The starting design is a 66-residue minibinder that lays two helices against the transcriptional regulator MraZ from Acetobacteraceae.

Target sequence: MSVFLGTHQNRLDAKGRVSIPAAFRTALRSQAAAGESLVILRPSHLHPCIEAWPPAAFAALSQPLDRMDIFSDDHDDLAAALYADAYPMDADREGRIILPEPLKEHAGLTEAVAFMGVGKTFQIWEPAAAERRRAEARTRSRALSGARPAPRPEADA

Starting design: SGLTPEEAAEEERKHRARLGRIAKIMTEVYDEQGIKDEAQFSEFFASTLLIFDDRFQARMAARAAQ

Predicted complex (target, then binder):
């Protein structure tokens, strides 16, 4: 499985277009099946960011619906939670995607976008917010290392 | 209003049971896939359950406005 690493910043133009970093496009294409979109975008409810998922990873994460009665309210509500605000995206010849207005508003995007690799996926952030998130993660990692014998997510790797 | 206090309490109780069932199913499926403990999938899981809860709250607000 391809890995998304590092944080990359690109300009967001007036039409809502932004280039996906070349390394991230390569990782997405390496996973792409014929006829699939390049990437699935949806808003995060945990952070002021956009989640970016390879379509195969998103499909695998949607498998809980297969365990539910298709005619139940539980199925309908989970399907809506998974899909109603999800946007399949394709890049143009220059590797740019057009960010839907609701996602731009959710992440507070204006002139620039930070693409933050988080392993098997990446996130799209307003650049200052991305920097604050990275600083917060560093602080939490130090607190866990110093205060508790919990498994360390990035320790020894 | 569209709901009595008793009706609202019953809907909330049903919603909490539904959240519990959905969380259990998602956890079991992700455990079978070997990805239950990965951070980006934990955030996806949490984000999805929050969206599910927000949709319930929106339905309750719409019923209260009827």
């Amino acid at each position: 499985m391809s890995v998304f690493l590092g944080t990359h910043q690109n300009r967001l133009d007036a039409k809502g277009r932004v280039s996906i970093p070349a390394a991230f496009r390569t990782a997405l294409r390496s996973q792409a099946a014929a006829g699939e979109s390049l990437v699935i975008l949806r808003p995060s409810h945990l952070h002021p960011c956009i989640e970016a998922w390879p379509p195969a990873a998103f499909a695998a994460l949607s498998q809980p619906l297969d365990r539910m009665d298709i005619f139940s309210d539980d199925h309908d509500d989970l399907a809506a939670a998974l899909y109603a605000d999800a946007y399949p995206m394709d890049a143009d010849r220059e590797g740019r995607i057009i960010l839907p207005e609701p996602l731009k508003e959710h992440a507070g995007l204006t002139e620039a976008v930070a693409f933050m690799g988080v392993g098997k996926t990446f996130q799209i952030w307003e650049p200052a917010a991305a920097e604050r998130r990275r600083a917060e993660a560093r602080t939490r990692s130090r607190a866990l290392s110093g205060a508790r014998p919990a498994p360390r997510p990035e320790a020894d790797a | 209003s569209g709901l009595t206090p008793e009706e609202a309490a019953e809907e909330e109780r049903k919603h909490r049971a539904r959240l519990g069932r959905i969380a259990k199913i998602m956890t079991e499926v992700y455990d079978e896939q070997g990805i239950k403990d990965e951070a980006q999938f934990s955030e996806f899981f949490a984000s999805t359950l929050l969206i599910f809860d927000d949709r319930f709250q929106a339905r309750m607000a719409a019923r209260a406005a009827q």

The binder's first helix follows the target's helical surface from Ala60 to Leu78, with nonpolar side chains around target Pro64 and Met68 and arginines facing target Asp74 and Asp77. The second helix sets binder Phe41 and Phe44 against target Trp53 and Leu61, then runs past the target's His45 loop. All structures and binding outcomes described here are computed, and none comes from an experiment.

Round 1 changes binder Arg21 to Ser and Tyr30 to Lys, both in the first helix, and predicted affinity decreases. In the starting design, Arg21 forms a salt bridge with target Asp74, while Tyr30 lies against target Leu61 and Pro64 and hydrogen-bonds to the Leu61 backbone. The variant cannot be placed reliably, and losing either the charge or the ring could be responsible.

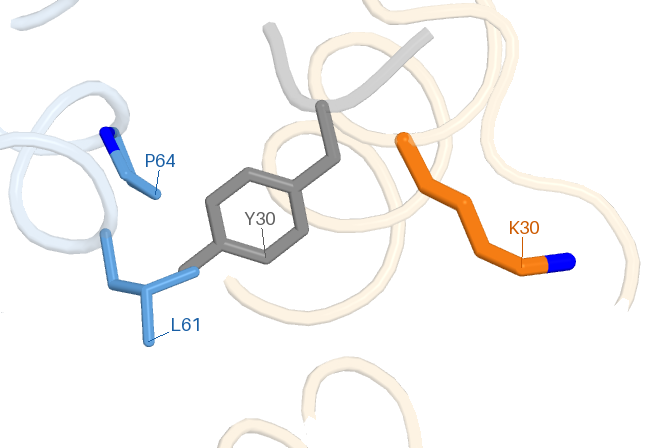
Tyr30 to Lys near target Leu61 and Pro64, with the old side chain gray, the new one orange and target residues blue. In every panel, a dashed line is a polar contact in that particular model; a bond that most other predictions lack is treated as absent in the text.

In round 2, Glu32 to Tyr and Arg55 to Lys are together predicted to be strongly deleterious. Glu32, in the first helix, pairs with target Arg67, and Arg55, in the second, rests on target Ala80. Tyrosine cannot supply the negative charge and lysine has a shorter reach, but without a dependable model of the complex, neither explanation can be singled out.

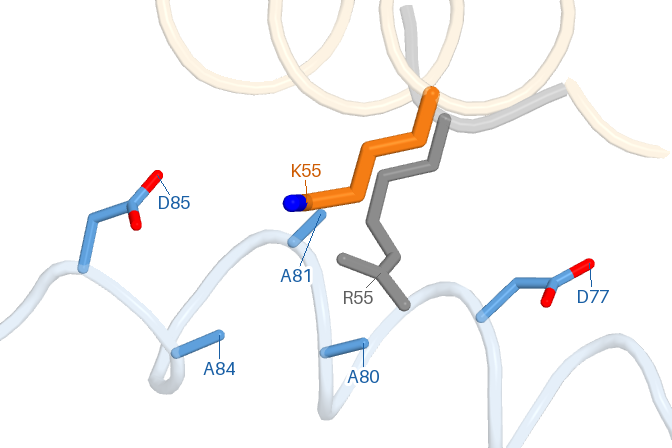
Arg55 to Lys beside target Asp77, Ala80 and Asp85.

Round 3 tries Arg18 to Lys alone, and predicted affinity is essentially unchanged. This first-helix arginine hydrogen-bonds to the backbone of target Asp73 and forms salt bridges with target Asp74 and Asp77. Lysine gives up the hydrogen bond but keeps the bridges, suggesting that positive charge is what counts here. The starting design remains the running best.

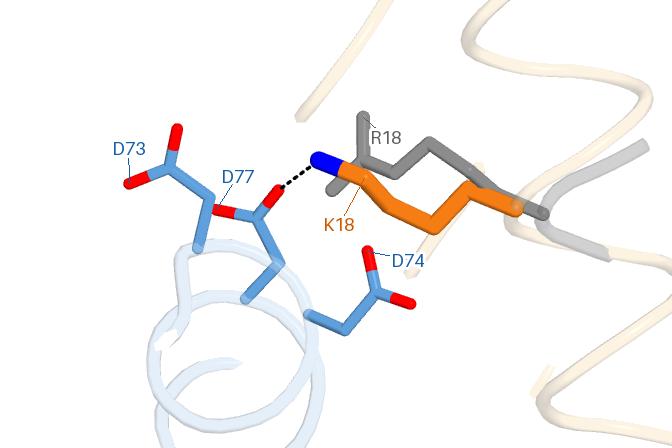
Arg18 to Lys among target Asp73, Asp74 and Asp77.

With Tyr30 to His and Gln40 to Leu in round 4, predicted affinity decreases. Histidine may be too short to reach the target Leu61 backbone as tyrosine does, and leucine replaces a polar second-helix residue that leans on target Lys120. The variant's placement is uncertain, so its new contacts are unknown.

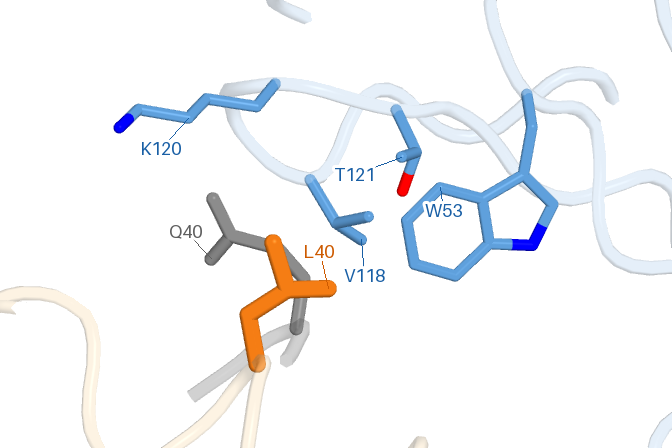
Gln40 to Leu near target Trp53, Val118, Lys120 and Thr121.

Round 5 changes Ile51 to Asn in the second helix, and predicted affinity increases greatly. Isoleucine simply sits against target His45 and Ala81. Asparagine keeps that packing and adds hydrogen bonds to His45 and the Ala81 backbone, so its amide probably satisfies polar groups that a hydrocarbon only covers. Elsewhere, binder Arg16 gains backbone contacts with Arg152 and Glu154 in the target's tail. This variant becomes the running best.

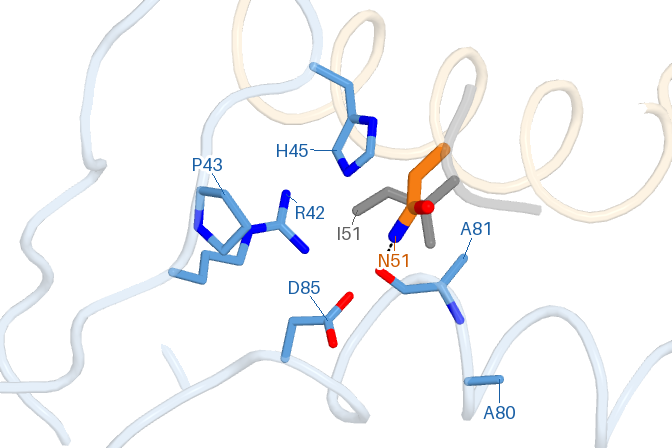
Ile51 to Asn with target His45, Ala81 and their neighbors.

Round 6 combines Val29 to Gly with Asn51 to Ser, and predicted affinity decreases sharply. Val29 nestles among target Gln63, Pro64 and Arg67; glycine removes that side chain and tends to loosen a helix. Serine may be too short to bridge target His45 and Ala81. Both explanations are plausible, but no trustworthy bound structure emerges to test them.

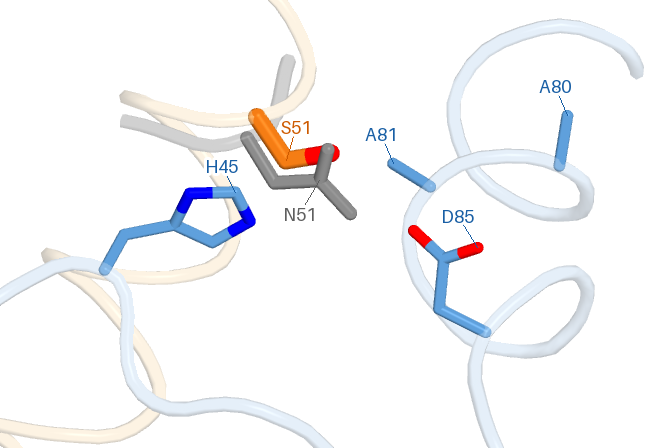
Asn51 to Ser near target His45, Ala80, Ala81 and Asp85.

The pair in round 7, Arg18 to Lys and Tyr30 to Phe, is predicted to be deleterious. Lys18 keeps the salt bridge to target Asp77 but not the one to Asp74. Phe30 still covers target Leu61 and Pro64, but lacks the hydroxyl that bonds to the backbone. Because Lys18 alone is neutral in the starting design, the missing hydroxyl is the likelier cause.

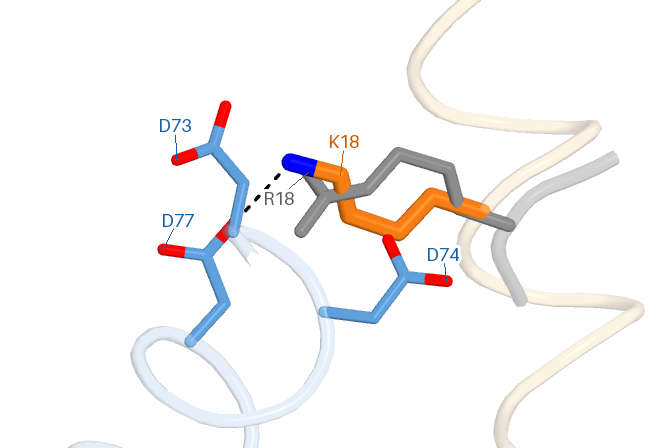
Arg18 to Lys facing target Asp73, Asp74 and Asp77.

Round 8 brings Arg21 to His and Arg55 to Trp, with a large decrease in predicted affinity. In the running best, these arginines form salt bridges with target Asp74 and Asp85, respectively. The variant has no reliable docked position, but mostly uncharged histidine and bulky tryptophan would both seem poor partners for acidic side chains.

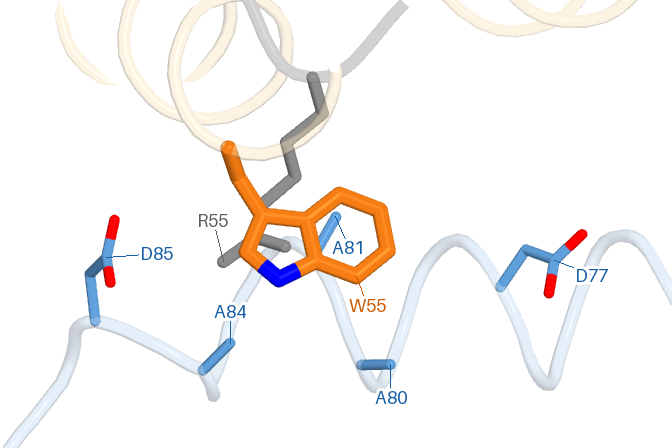
Arg55 to Trp beside target Asp77, Ala80 and Asp85.

In round 9, Phe52 to Ile is predicted to be beneficial. From the second helix of the running best, phenylalanine touches target Asp77, whereas isoleucine also reaches target Leu78 and Ala81. The smaller, branched side chain seems to fit this helical surface more closely. Binder Arg18 also trades its backbone hydrogen bond with target Asp73 for a salt bridge. Ile52 is carried forward with Asn51.

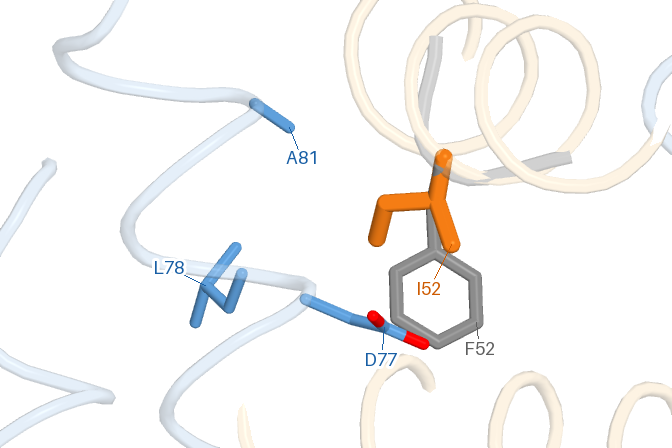
Phe52 to Ile against target Asp77, Leu78 and Ala81.

Round 10 changes Gly20 to Leu and leaves predicted affinity about level. Neither residue makes lasting contact with the target from this first-helix position, so the added bulk apparently has nothing to grip. Glycine stays.

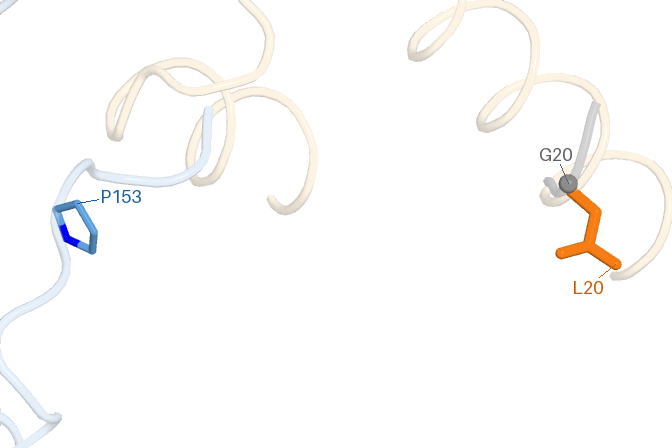
Gly20 to Leu shown with target Pro153.

Ile22 to Arg and Asn51 to His, in round 11, are predicted to be highly deleterious. Ile22 fits against target Met68, Asp74 and Leu78, a partly greasy site that may not accommodate a long, charged side chain. Histidine may also miss the hydrogen bonds that Asn51 makes. The modelled complex is too uncertain to separate these effects.

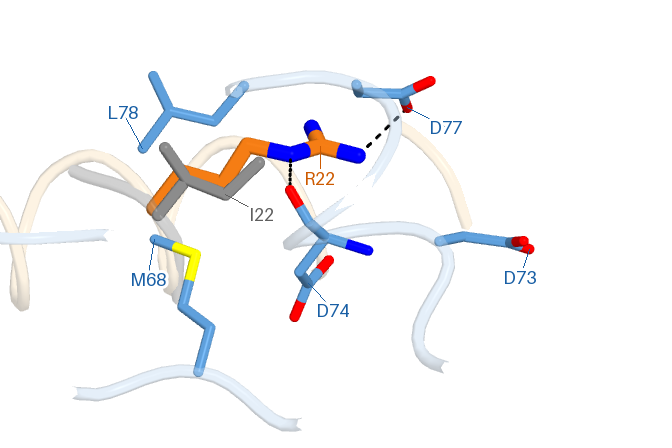
Ile22 to Arg near target Met68, Asp74 and Leu78.

Round 12 tests Gln33 to Asp, which is predicted to be neutral. Glutamine, late in the first helix, hydrogen-bonds to target Gln63 and the Ala60 backbone, while the shorter aspartate only grazes Gln63. Those bonds may be worth little, or new contacts from binder Leu49 and Leu50 to the target's tail may compensate. The change is not kept.

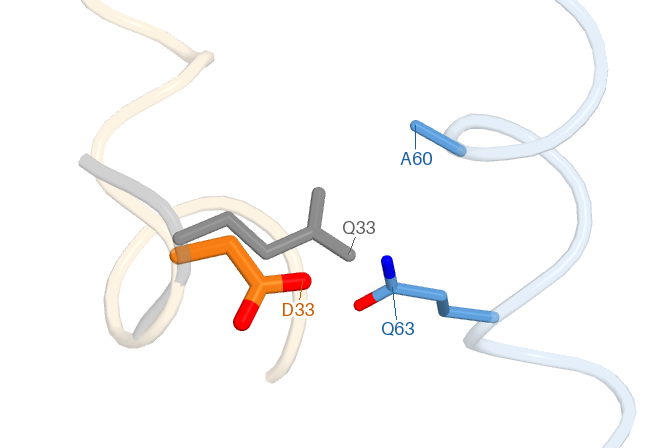
Gln33 to Asp beside target Ala60 and Gln63.

Round 13 joins Arg18 to Lys with Phe45 to Lys, and predicted affinity increases. Lys18 retains the salt bridge to target Asp77 but loses those to Asp73 and Asp74. Binder position 45, in the second helix, has no persistent target contact before or after, so direct contacts do not explain the gain. Lysine may suit solvent better than phenylalanine, or may help neighbors settle, since binder Gln40 and Phe41 gain packing against target Trp53. Lys45 is not tested alone, however, and both changes enter the running best.

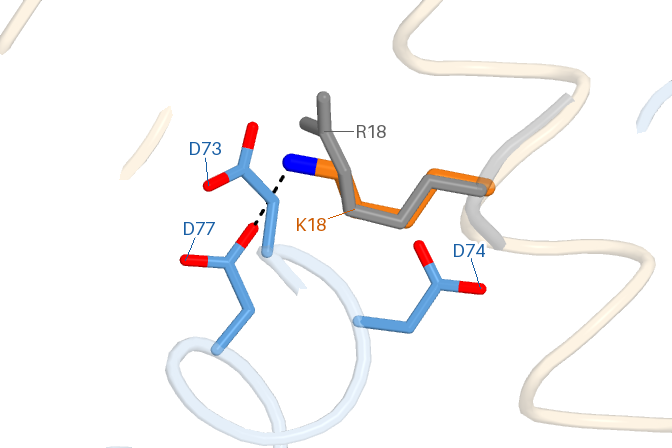
Arg18 to Lys alongside target Asp73, Asp74 and Asp77.

In round 14, Ser47 to Trp and Leu49 to Trp make predicted affinity decrease steeply. Ser47, in the second helix, hydrogen-bonds to target Glu51 and the His45 backbone; tryptophan loses those bonds and presses on target Arg42, Ser44 and His45. Binder position 49 shifts from target Pro151 to Arg152, and binder Arg16 lets go of the tail. Either large ring could be crowding the interface.

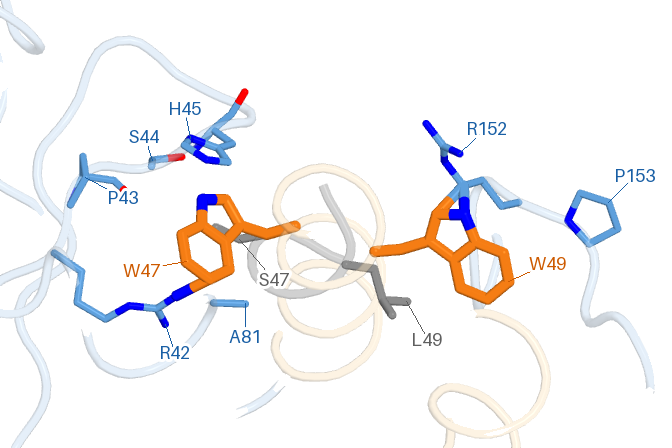
Ser47 to Trp and Leu49 to Trp with target Arg42, Ser44, His45 and Arg152.

Round 15 changes Asp54 to Glu in the second helix, and predicted affinity holds roughly steady. Both acids hydrogen-bond to target His45 and lie against it. The salt bridge to target Arg148 disappears, as do binder Arg16's tail contacts, which suggests that these contribute little. The running best keeps aspartate.

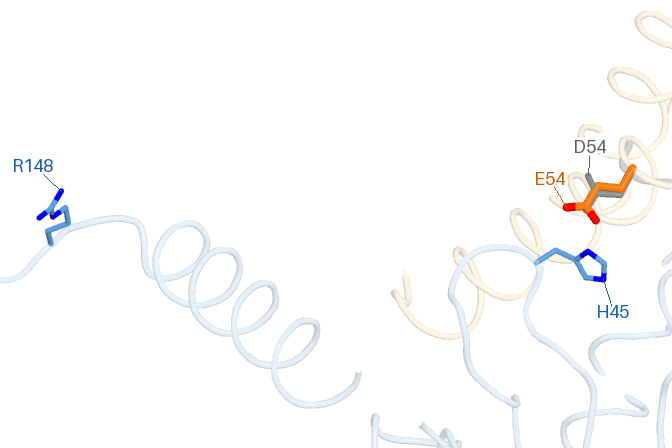
Asp54 to Glu near target His45 and Arg148.

Round 16 pairs Gly20 to Ile with Tyr30 to Gln and is predicted to be deleterious. Gly20 only brushes target Pro153, and isoleucine finds no stable partner. Glutamine loses tyrosine's packing on target Leu61 and Pro64 along with its backbone hydrogen bond, and binder Arg16 again releases the tail. Every variant lacking Tyr30 fares worse, which points to that residue, although each carries another change.

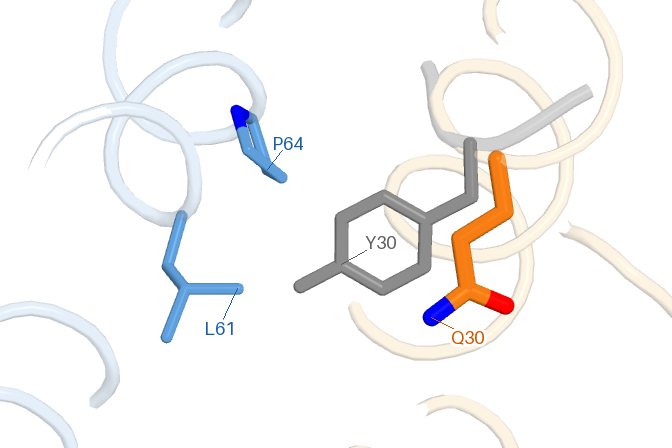
Tyr30 to Gln beside target Leu61 and Pro64.

The best design overall comes from round 13. It carries Arg18 to Lys, Phe45 to Lys, Ile51 to Asn and Phe52 to Ile, and its predicted affinity is far above that of the start.

Final design: SGLTPEEAAEEERKHRAKLGRIAKIMTEVYDEQGIKDEAQFSEFKASTLLNIDDRFQARMAARAAQ

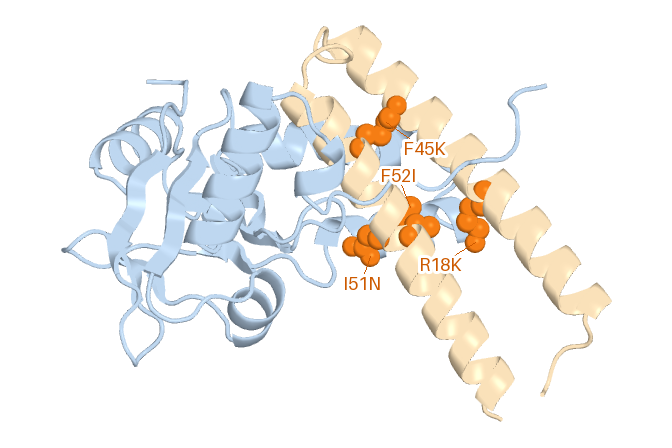
The whole final complex, with the target pale blue, the binder pale orange and side chains that differ from the start as orange spheres.

Against this target, the predictions favor compact side chains in the middle of the binder's second helix. The clearest preferences are Asn51, whose amide links target His45 to the Ala81 backbone, and Ile52, which fits against target Leu78 and Ala81. Small, polar Ser47 appears to suit the His45 loop, either acid serves at position 54, and position 45 need not be hydrophobic. Binder Phe41 and Phe44 cover target Trp53 and Leu61 in the model, though neither is varied.

Paired changes suggest, less directly, keeping nonpolar Ile22 and Val29 on the first helix, Tyr30 with both its ring and hydroxyl, and Glu32 opposite target Arg67. They also favor positive charge toward the target's aspartates, from binder Arg21 and Arg55, with either lysine or arginine at position 18. The predictions disfavor variants that remove those charges, disrupt the first helix's nonpolar face, or put bulky rings at binder positions 47 and 49 together.